Substitutions in a minibinder directed at a DUF1828 protein

The target was a DUF1828 domain-containing protein from Marinospirillum sp., or possibly one domain of it. The site comprised an exposed helix and the strands and loops around it.

Target sequence: MNCEDAGALLNLTCKPVTDGLVFLQSPLSLAFDGSGLGAYVQELGNERYRISDNANTLFAAQTFGMASNAKRADQLQQIARSCKVELSDHGELFTVCKAEELPWFLARFMDAMTRIGQACLPRSGQAI

Starting binder, 63 residues: SSKSAREIYEEFKKIAEDFKNNGNIDSEKFRELYREFQKFKEDEELYELISELKKEFYKLLVQ

In silico complex, binder last:
Amino acid sequence: MNCEDAGALLNLTCKPVTDGLVFLQSPLSLAFDGSGLGAYVQELGNERYRISDNANTLFAAQTFGMASNAKRADQLQQIARSCKVELSDHGELFTVCKAEELPWFLARFMDAMTRIGQACLPRSGQAI
Amino acid sequence: SSKSAREIYEEFKKIAEDFKNNGNIDSEKFRELYREFQKFKEDEELYELISELKKEFYKLLVQ
Repeated sequence: MNCEDAGALLNLTCKPVTDGLVFLQSPLSLAFDGSGLGAYVQELGNERYRISDNANTLFAAQTFGMASNAKRADQLQQIARSCKVELSDHGELFTVCKAEELPWFLARFMDAMTRIGQACLPRSGQAI
Repeated sequence: SSKSAREIYEEFKKIAEDFKNNGNIDSEKFRELYREFQKFKEDEELYELISELKKEFYKLLVQ
């Protein structure tokens, strides 16, 4: 996928990264850290695409001082799977879809990123 | 300040090492560095370089 095709079809801001890889950013949504909500889309061939956050969602959680434990990993994985998104054993959110599914899967992916980010926020504390 | 992709990677690497050694992350320094990192979401070099560090941070986060 190139940025002209993505921009025309998906109405998102698109930034090329390298051959077959773009970053798509929503102009209407913000991530929990105040940045633009966005995802990477990689061509896999045969009209398939891999959507990924490059592990940025959980990496950003460090700005909030999130406590870690093994039960939290299972909980986060369950949240992602409710949006048909996988959480890797290395902290990457990802999913694979066909070209015709891309707008719908991107919407669900950004929903998953939002839910994961919210689950990482402190209950009563403020980030300092 | 204008930092290169390599400099951002090296600073995050140092934060990870300090966390392993001291069990603590300097939240203010991490937040400031993360803000600089956000400017490089389309940068291929940083996209590739930081992958292993993110895995390391994840293990610290969810253990």

All structures and binding effects described here were model predictions and should not be taken as experimental findings. Each mutant was compared with the parent sequence, meaning the best design up to that point.

The sequence containing glutamate 42 to alanine, glutamate 44 to arginine, serine 51 to glycine and lysine 59 to aspartate was predicted to bind the target more tightly. In the loop between binder helices 2 and 3, Ala42 still touched target Lys15, while Arg44 kept the hydrogen bond to target Thr18 and added packing against Val17. Gly51 and Asp59, in helix 3, made little or no contact. No single substitution could be credited, and all four entered the parent sequence.

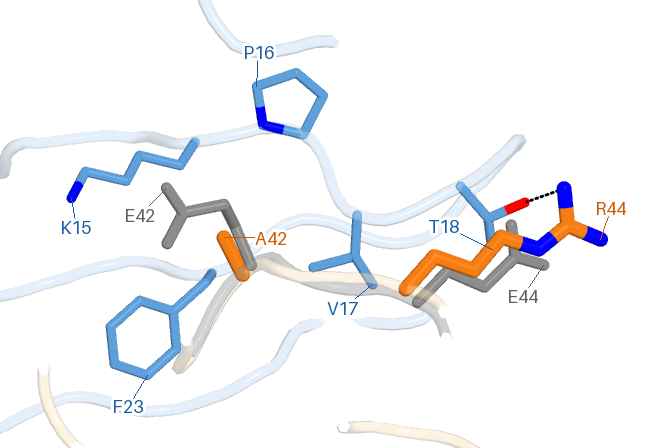
Glutamate 42 to alanine and glutamate 44 to arginine near target Lys15, Val17 and Thr18, with old side chains gray, new ones orange and target residues blue. Here and below, any dashes link polar atoms that lie close in one sampled model; the discussion ignores those that don't recur across predictions.

For phenylalanine 12 to tryptophan, glutamine 38 to methionine and lysine 55 to leucine, predicted binding went down sharply. The original residues, one in each binder helix, had contacted target Phe59, Ser35 and His90, respectively. Methionine could not have reproduced the glutamine's hydrogen bond, but the mutant could not be placed reliably on the target, leaving the cause unresolved.

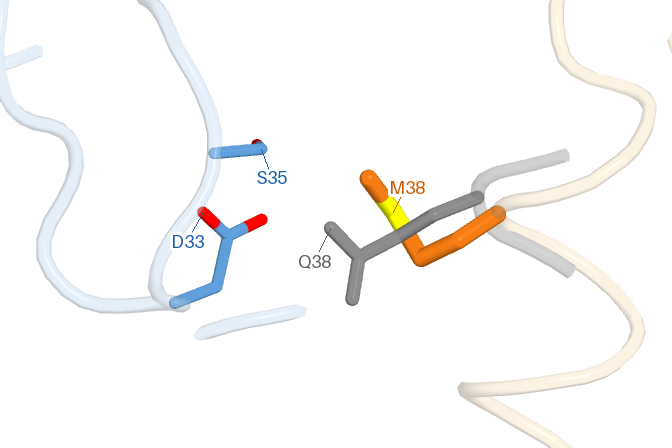
Glutamine 38 to methionine beside target Asp33 and Ser35.

Bearing tyrosine 34 to lysine, the binder was predicted to bind less strongly. From helix 2, the tyrosine had hydrogen-bonded to target Asp33 and packed against Asp33, Phe59, Ala60 and Thr63. Lysine reached only Ala60, with a hydrogen bond to its backbone. A flexible, charged chain probably covered this largely nonpolar patch poorly.

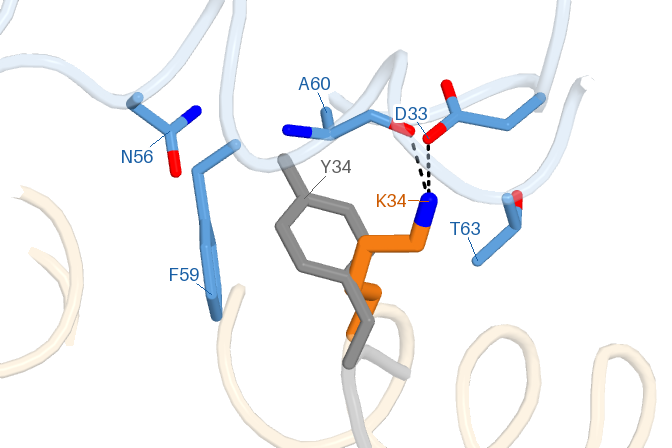
Tyrosine 34 to lysine near target Asp33, Phe59, Ala60 and Thr63.

The sequence containing lysine 41 to proline bound with about the same modelled tightness. This loop position retained its packing on target Phe23 and its backbone hydrogen bond to Tyr40, although the binder's C-terminal end lost hydrogen bonds to target Ser68. The parent sequence kept lysine.

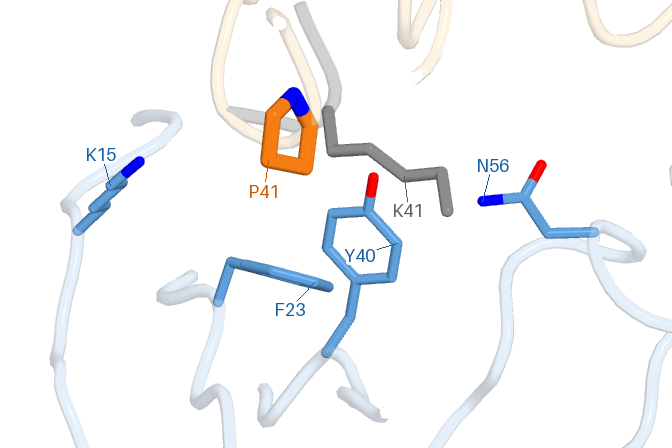
Lysine 41 to proline beside target Phe23 and Tyr40.

With phenylalanine 37 to glutamine, alanine 42 to serine and valine 62 to threonine, predicted binding went down. Binder Phe37 had packed on target Asn56 and Phe59, whereas glutamine only grazed Asn56. Thr62 lost the valine's contact with target Ala73, and Ser42 stayed against target Lys15. Reduced nonpolar packing was a plausible cause, but could not be assigned to one position.

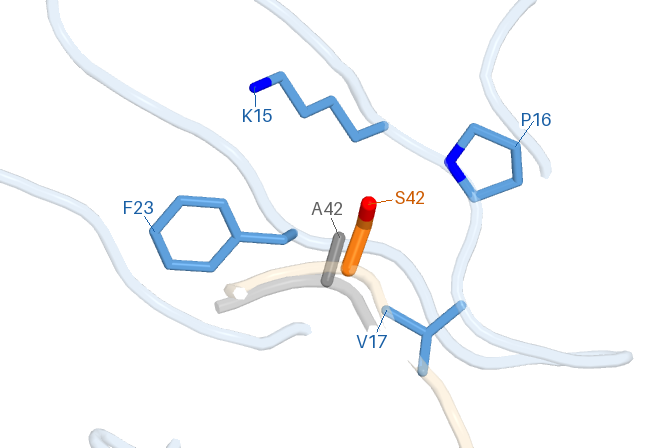
Alanine 42 to serine beside target Lys15.

Bearing serine 27 to glutamine, arginine 44 to proline and valine 62 to asparagine, the binder was expected to bind more strongly. The longer Gln27, in helix 2, hydrogen-bonded to the backbone of target Gly65, and Asn62 exchanged packing on target Ala73 for a hydrogen bond to Ser68. Pro44 kept target Val17 but released Thr18. The new polar contacts may have outweighed the losses, which included the packing of binder Phe37. This mutant became the parent sequence.

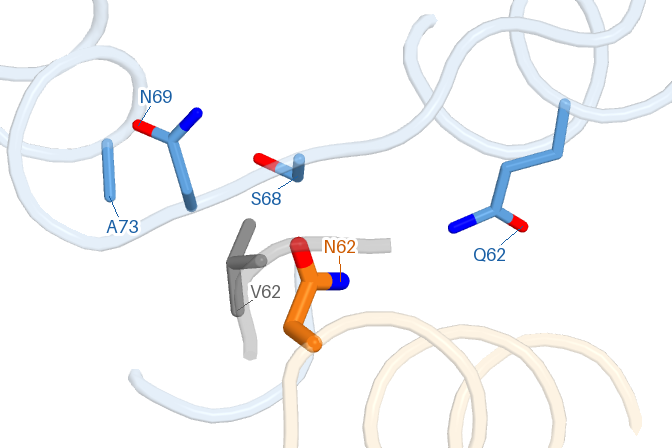
Valine 62 to asparagine near target Ser68 and Ala73.

The sequence containing phenylalanine 12 to tryptophan, tyrosine 34 to serine, tyrosine 47 to leucine and asparagine 62 to tyrosine was predicted to bind far more loosely. Trp12 still met target Phe59, but Ser34 scarcely reached the target. In helix 3, Tyr47 had spanned target Val17, Leu21, Tyr40 and Asn54, of which leucine retained only Tyr40. Tyr62 traded the target Ser68 hydrogen bond for packing on Leu58, Arg72 and Leu76, which apparently could not offset the losses.

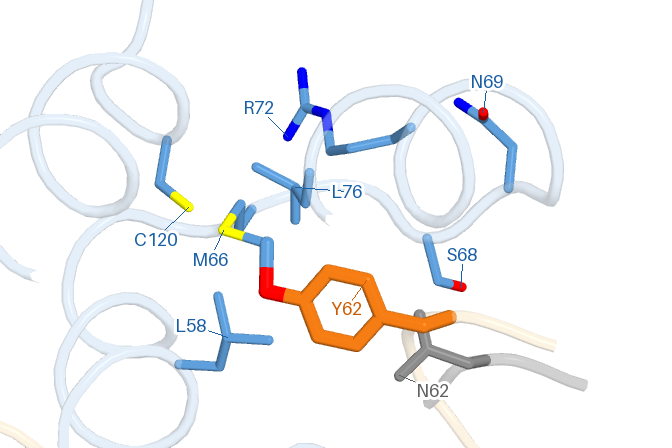
Asparagine 62 to tyrosine among target Leu58, Ser68, Arg72 and Leu76.

For phenylalanine 30 to glycine, computed binding fell steeply. The helix 2 ring had rested on target Phe59, Gln62 and Thr63, while glycine hardly touched Thr63. Binder Asn62 also lost target Ser68. Removing the ring probably left a gap at the center of the interface, and glycine may have destabilized the helix as well.

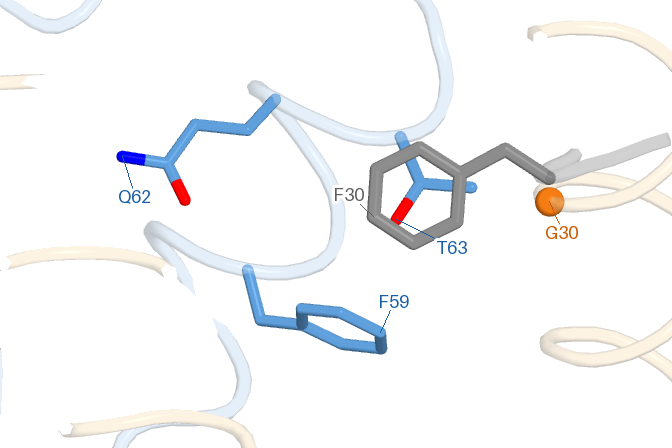
Phenylalanine 30 to glycine opposite target Phe59, Gln62 and Thr63.

Bearing phenylalanine 30 to leucine, tyrosine 34 to arginine and proline 44 to histidine, the binder was predicted to bind less strongly. Leu30 kept target Phe59 and Thr63 but missed Gln62. Arg34 preserved most of the tyrosine's packing, formed a salt bridge with target Asp33 and hydrogen-bonded to Ser35, and His44 added target Thr18. Given these gains, the contacts did not clearly explain the decline.

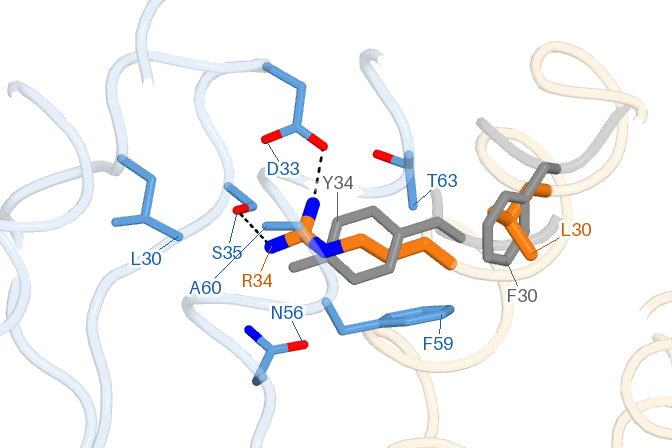
Phenylalanine 30 to leucine and tyrosine 34 to arginine near target Asp33, Ser35, Phe59 and Thr63.

The sequence containing lysine 54 to arginine was predicted to bind more tightly. From helix 3, arginine kept the lysine's hydrogen bonds to target Asn56 and the Asn54 backbone, and its packing on Ala55 and Phe59. It also packed against Asn56, while neighboring binder Lys55 gained target Ala55 and Glu92. The broad, flat guanidinium group probably fitted this polar margin better than an amine. Arg54 entered the parent sequence.

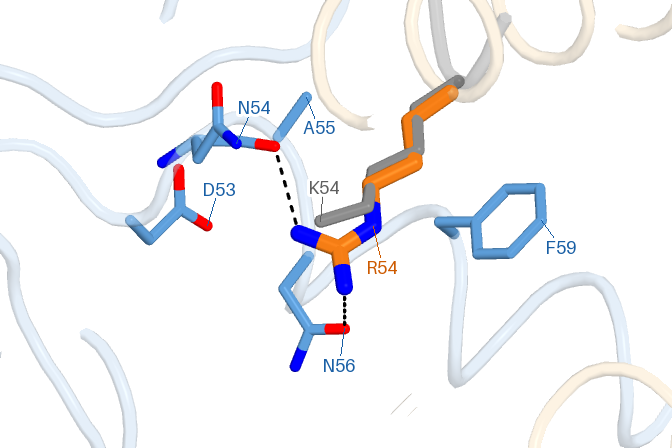
Lysine 54 to arginine beside target Asn54, Ala55, Asn56 and Phe59.

With arginine 31 to leucine, arginine 54 to isoleucine and phenylalanine 57 to alanine, predicted binding dropped sharply, and no dependable binding arrangement emerged. Binder Arg31 had hydrogen-bonded to the target Thr63 backbone, and Arg54 to target Asn54 and Asn56; neither new side chain could do so. Alanine also removed a ring that had packed on target Phe59. Any of these losses could have contributed.

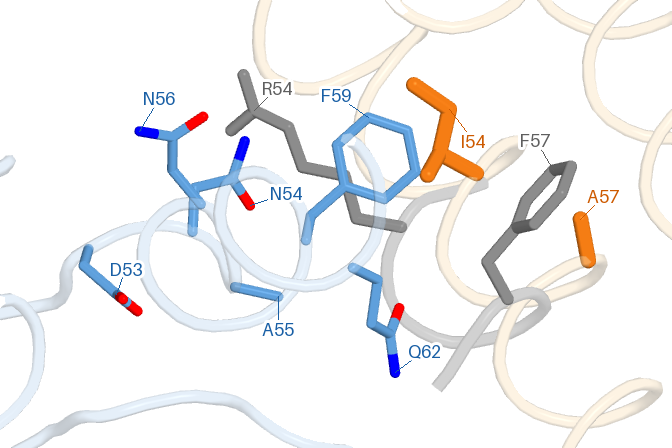
Arginine 54 to isoleucine and phenylalanine 57 to alanine, overlaid on the earlier design's pose near target Asn54, Asn56 and Phe59.

Bearing lysine 41 to proline, now in the updated parent sequence, the binder was predicted to bind much less strongly. The contacts with target Phe23 and Tyr40 again persisted, while binder Phe30 lost target Gln62 and binder Tyr34 gained a hydrogen bond to target Ser35. These small shifts did not explain the drop. The rigid residue's effect seemed to depend on the surrounding sequence, which by then included Pro44.

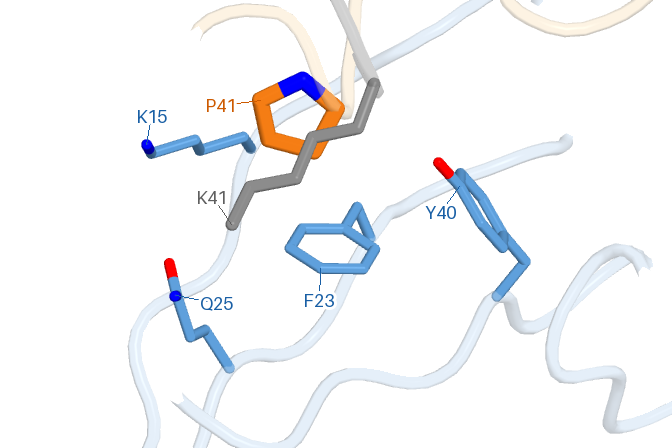
Lysine 41 to proline near target Lys15, Phe23, Gln25 and Tyr40.

The sequence containing tyrosine 34 to valine was expected to bind with roughly unchanged tightness. Valine lost target Asp33 but still packed on Phe59, Ala60 and Thr63, and binder Leu33 and Phe37 gained contact with target Phe59. This suggested that nonpolar coverage mattered more here than the hydroxyl's hydrogen bond. The parent sequence kept tyrosine.

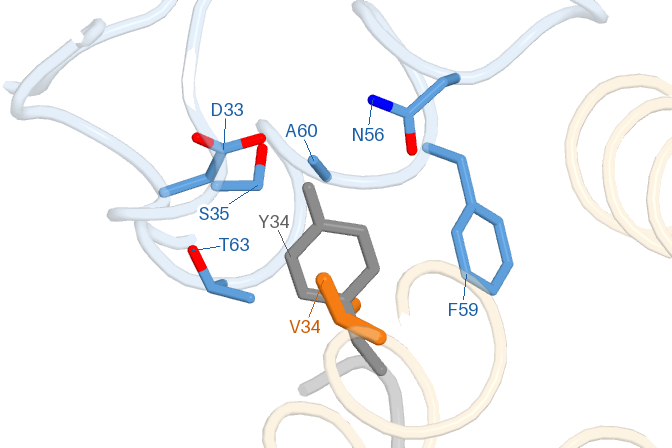
Tyrosine 34 to valine near target Asp33, Phe59, Ala60 and Thr63.

For glutamine 27 to histidine, arginine 31 to leucine, tyrosine 34 to threonine and tyrosine 47 to leucine, modelled binding went far down. His27 kept a hydrogen bond to the target backbone at Thr63 but lost the one at Gln62, and Leu31 touched only target Phe64. Thr34 merely brushed target Asp33, and Leu47 gave up target Val17 and Leu21. Contact thus thinned on both helix and strands, probably with cumulative effect.

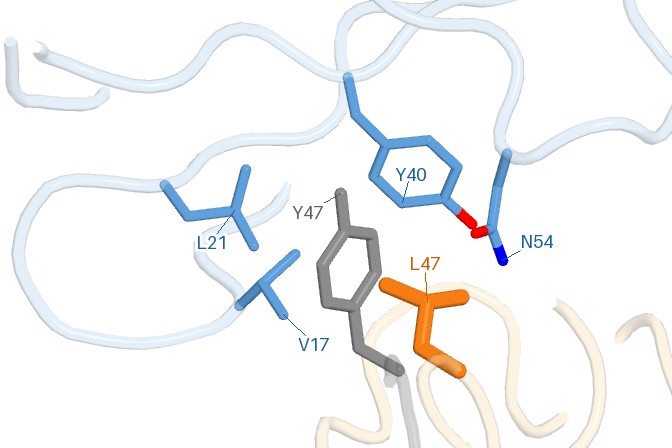
Tyrosine 47 to leucine among target Val17, Leu21, Tyr40 and Asn54.

Bearing glutamine 27 to leucine, phenylalanine 30 to serine, isoleucine 50 to threonine and phenylalanine 57 to methionine, the binder was predicted to bind far less strongly. Leu27 could not hydrogen-bond to the target backbone, and Ser30 lost nearly all the ring's packing. Position 50 remained marginal, and Met57 still met target Phe59. The result resembled that for glycine at position 30, though serine was not tested alone.

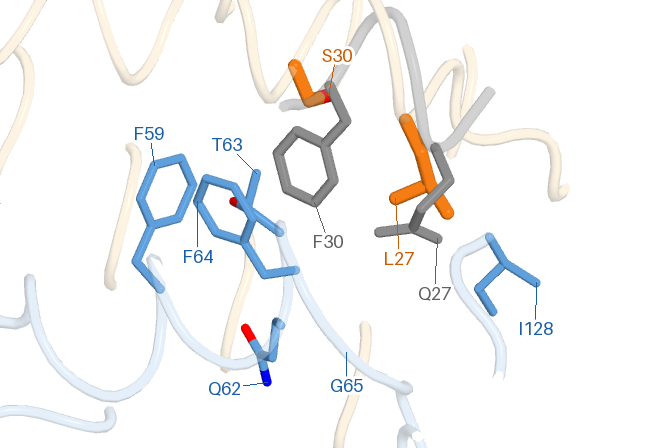
Glutamine 27 to leucine and phenylalanine 30 to serine opposite target Phe59, Gln62 and Thr63.

The sequence containing asparagine 24 to arginine, tyrosine 34 to lysine and lysine 41 to proline was predicted to bind much more loosely. Loop position 24 stayed clear of the target, and Pro41 kept the existing contacts. Lys34 this time packed on target Phe59, Ala60 and Thr63 and formed a salt bridge with Asp33. The contacts offered little explanation, but Pro41 alone had caused a large predicted loss in this parent sequence.

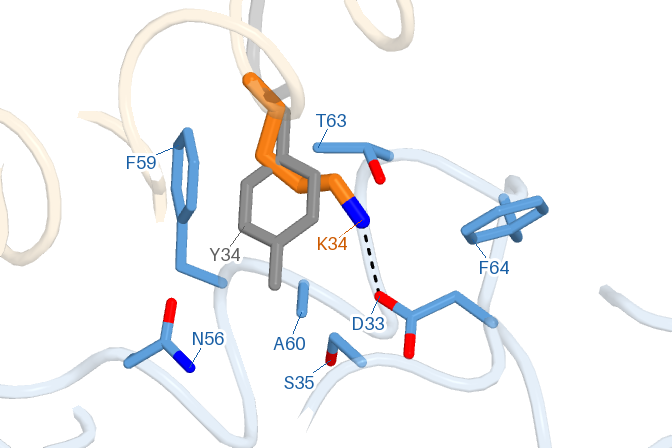
Tyrosine 34 to lysine beside target Asp33, Phe59, Ala60 and Thr63.

With phenylalanine 30 to tyrosine, aspartate 43 to serine, glycine 51 to aspartate and arginine 54 to alanine, predicted binding fell markedly. Tyr30 preserved the ring's packing and added a hydrogen bond to the target Phe59 backbone, while Ser43 and Asp51 remained peripheral. Ala54 still touched target Ala55 and Phe59 but lost the hydrogen bonds to Asn54 and Asn56, a likely though unisolated cause.

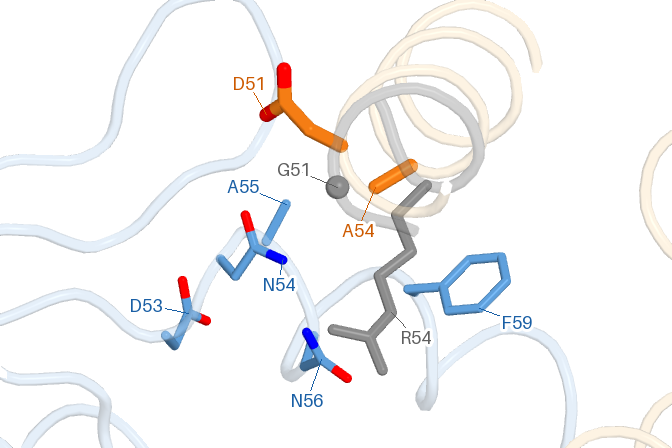
Arginine 54 to alanine and glycine 51 to aspartate near target Asn54, Ala55, Asn56 and Phe59.

The best design was the mutant that introduced Arg54, which also carried Gln27, Ala42, Pro44, Gly51, Asp59 and Asn62. It was predicted to bind far more strongly than the starting binder, with a confidently modelled interface.

Final sequence: SSKSAREIYEEFKKIAEDFKNNGNIDQEKFRELYREFQKFKADPELYELIGELRKEFYDLLNQ

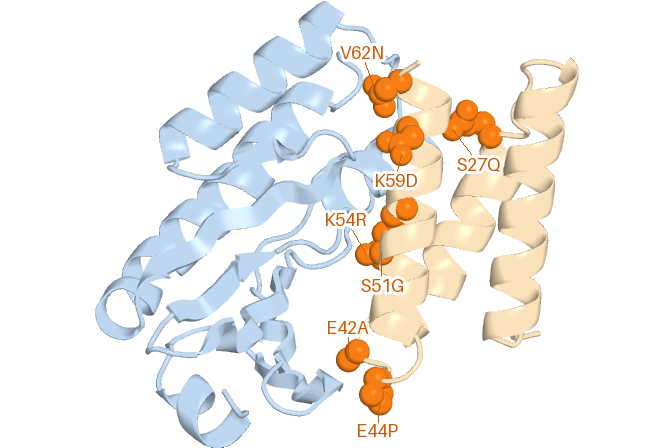
The final complex, with the target pale blue, the binder pale orange and side chains differing from the start as orange spheres.

Overall, the predictions favored nonpolar coverage of the target helix around Phe59, supplied by binder Phe12, Phe30, Phe57 and either tyrosine or valine at position 34. At its margins they favored hydrogen-bonding side chains: binder Arg54 against target Asn54 and Asn56, binder Gln27 and Arg31 against the target backbone at Gln62 and Thr63, and binder Asn62 against target Ser68. A large aromatic at binder position 47 appeared to suit the target strands. Support for positions 30, 34 and 54 came from single substitutions, whereas the rest relied on contacts and combined changes. The predictions argued against very small residues at position 30, lysine at 34, loss of hydrogen bonding at 54, and proline at 41 in the final background.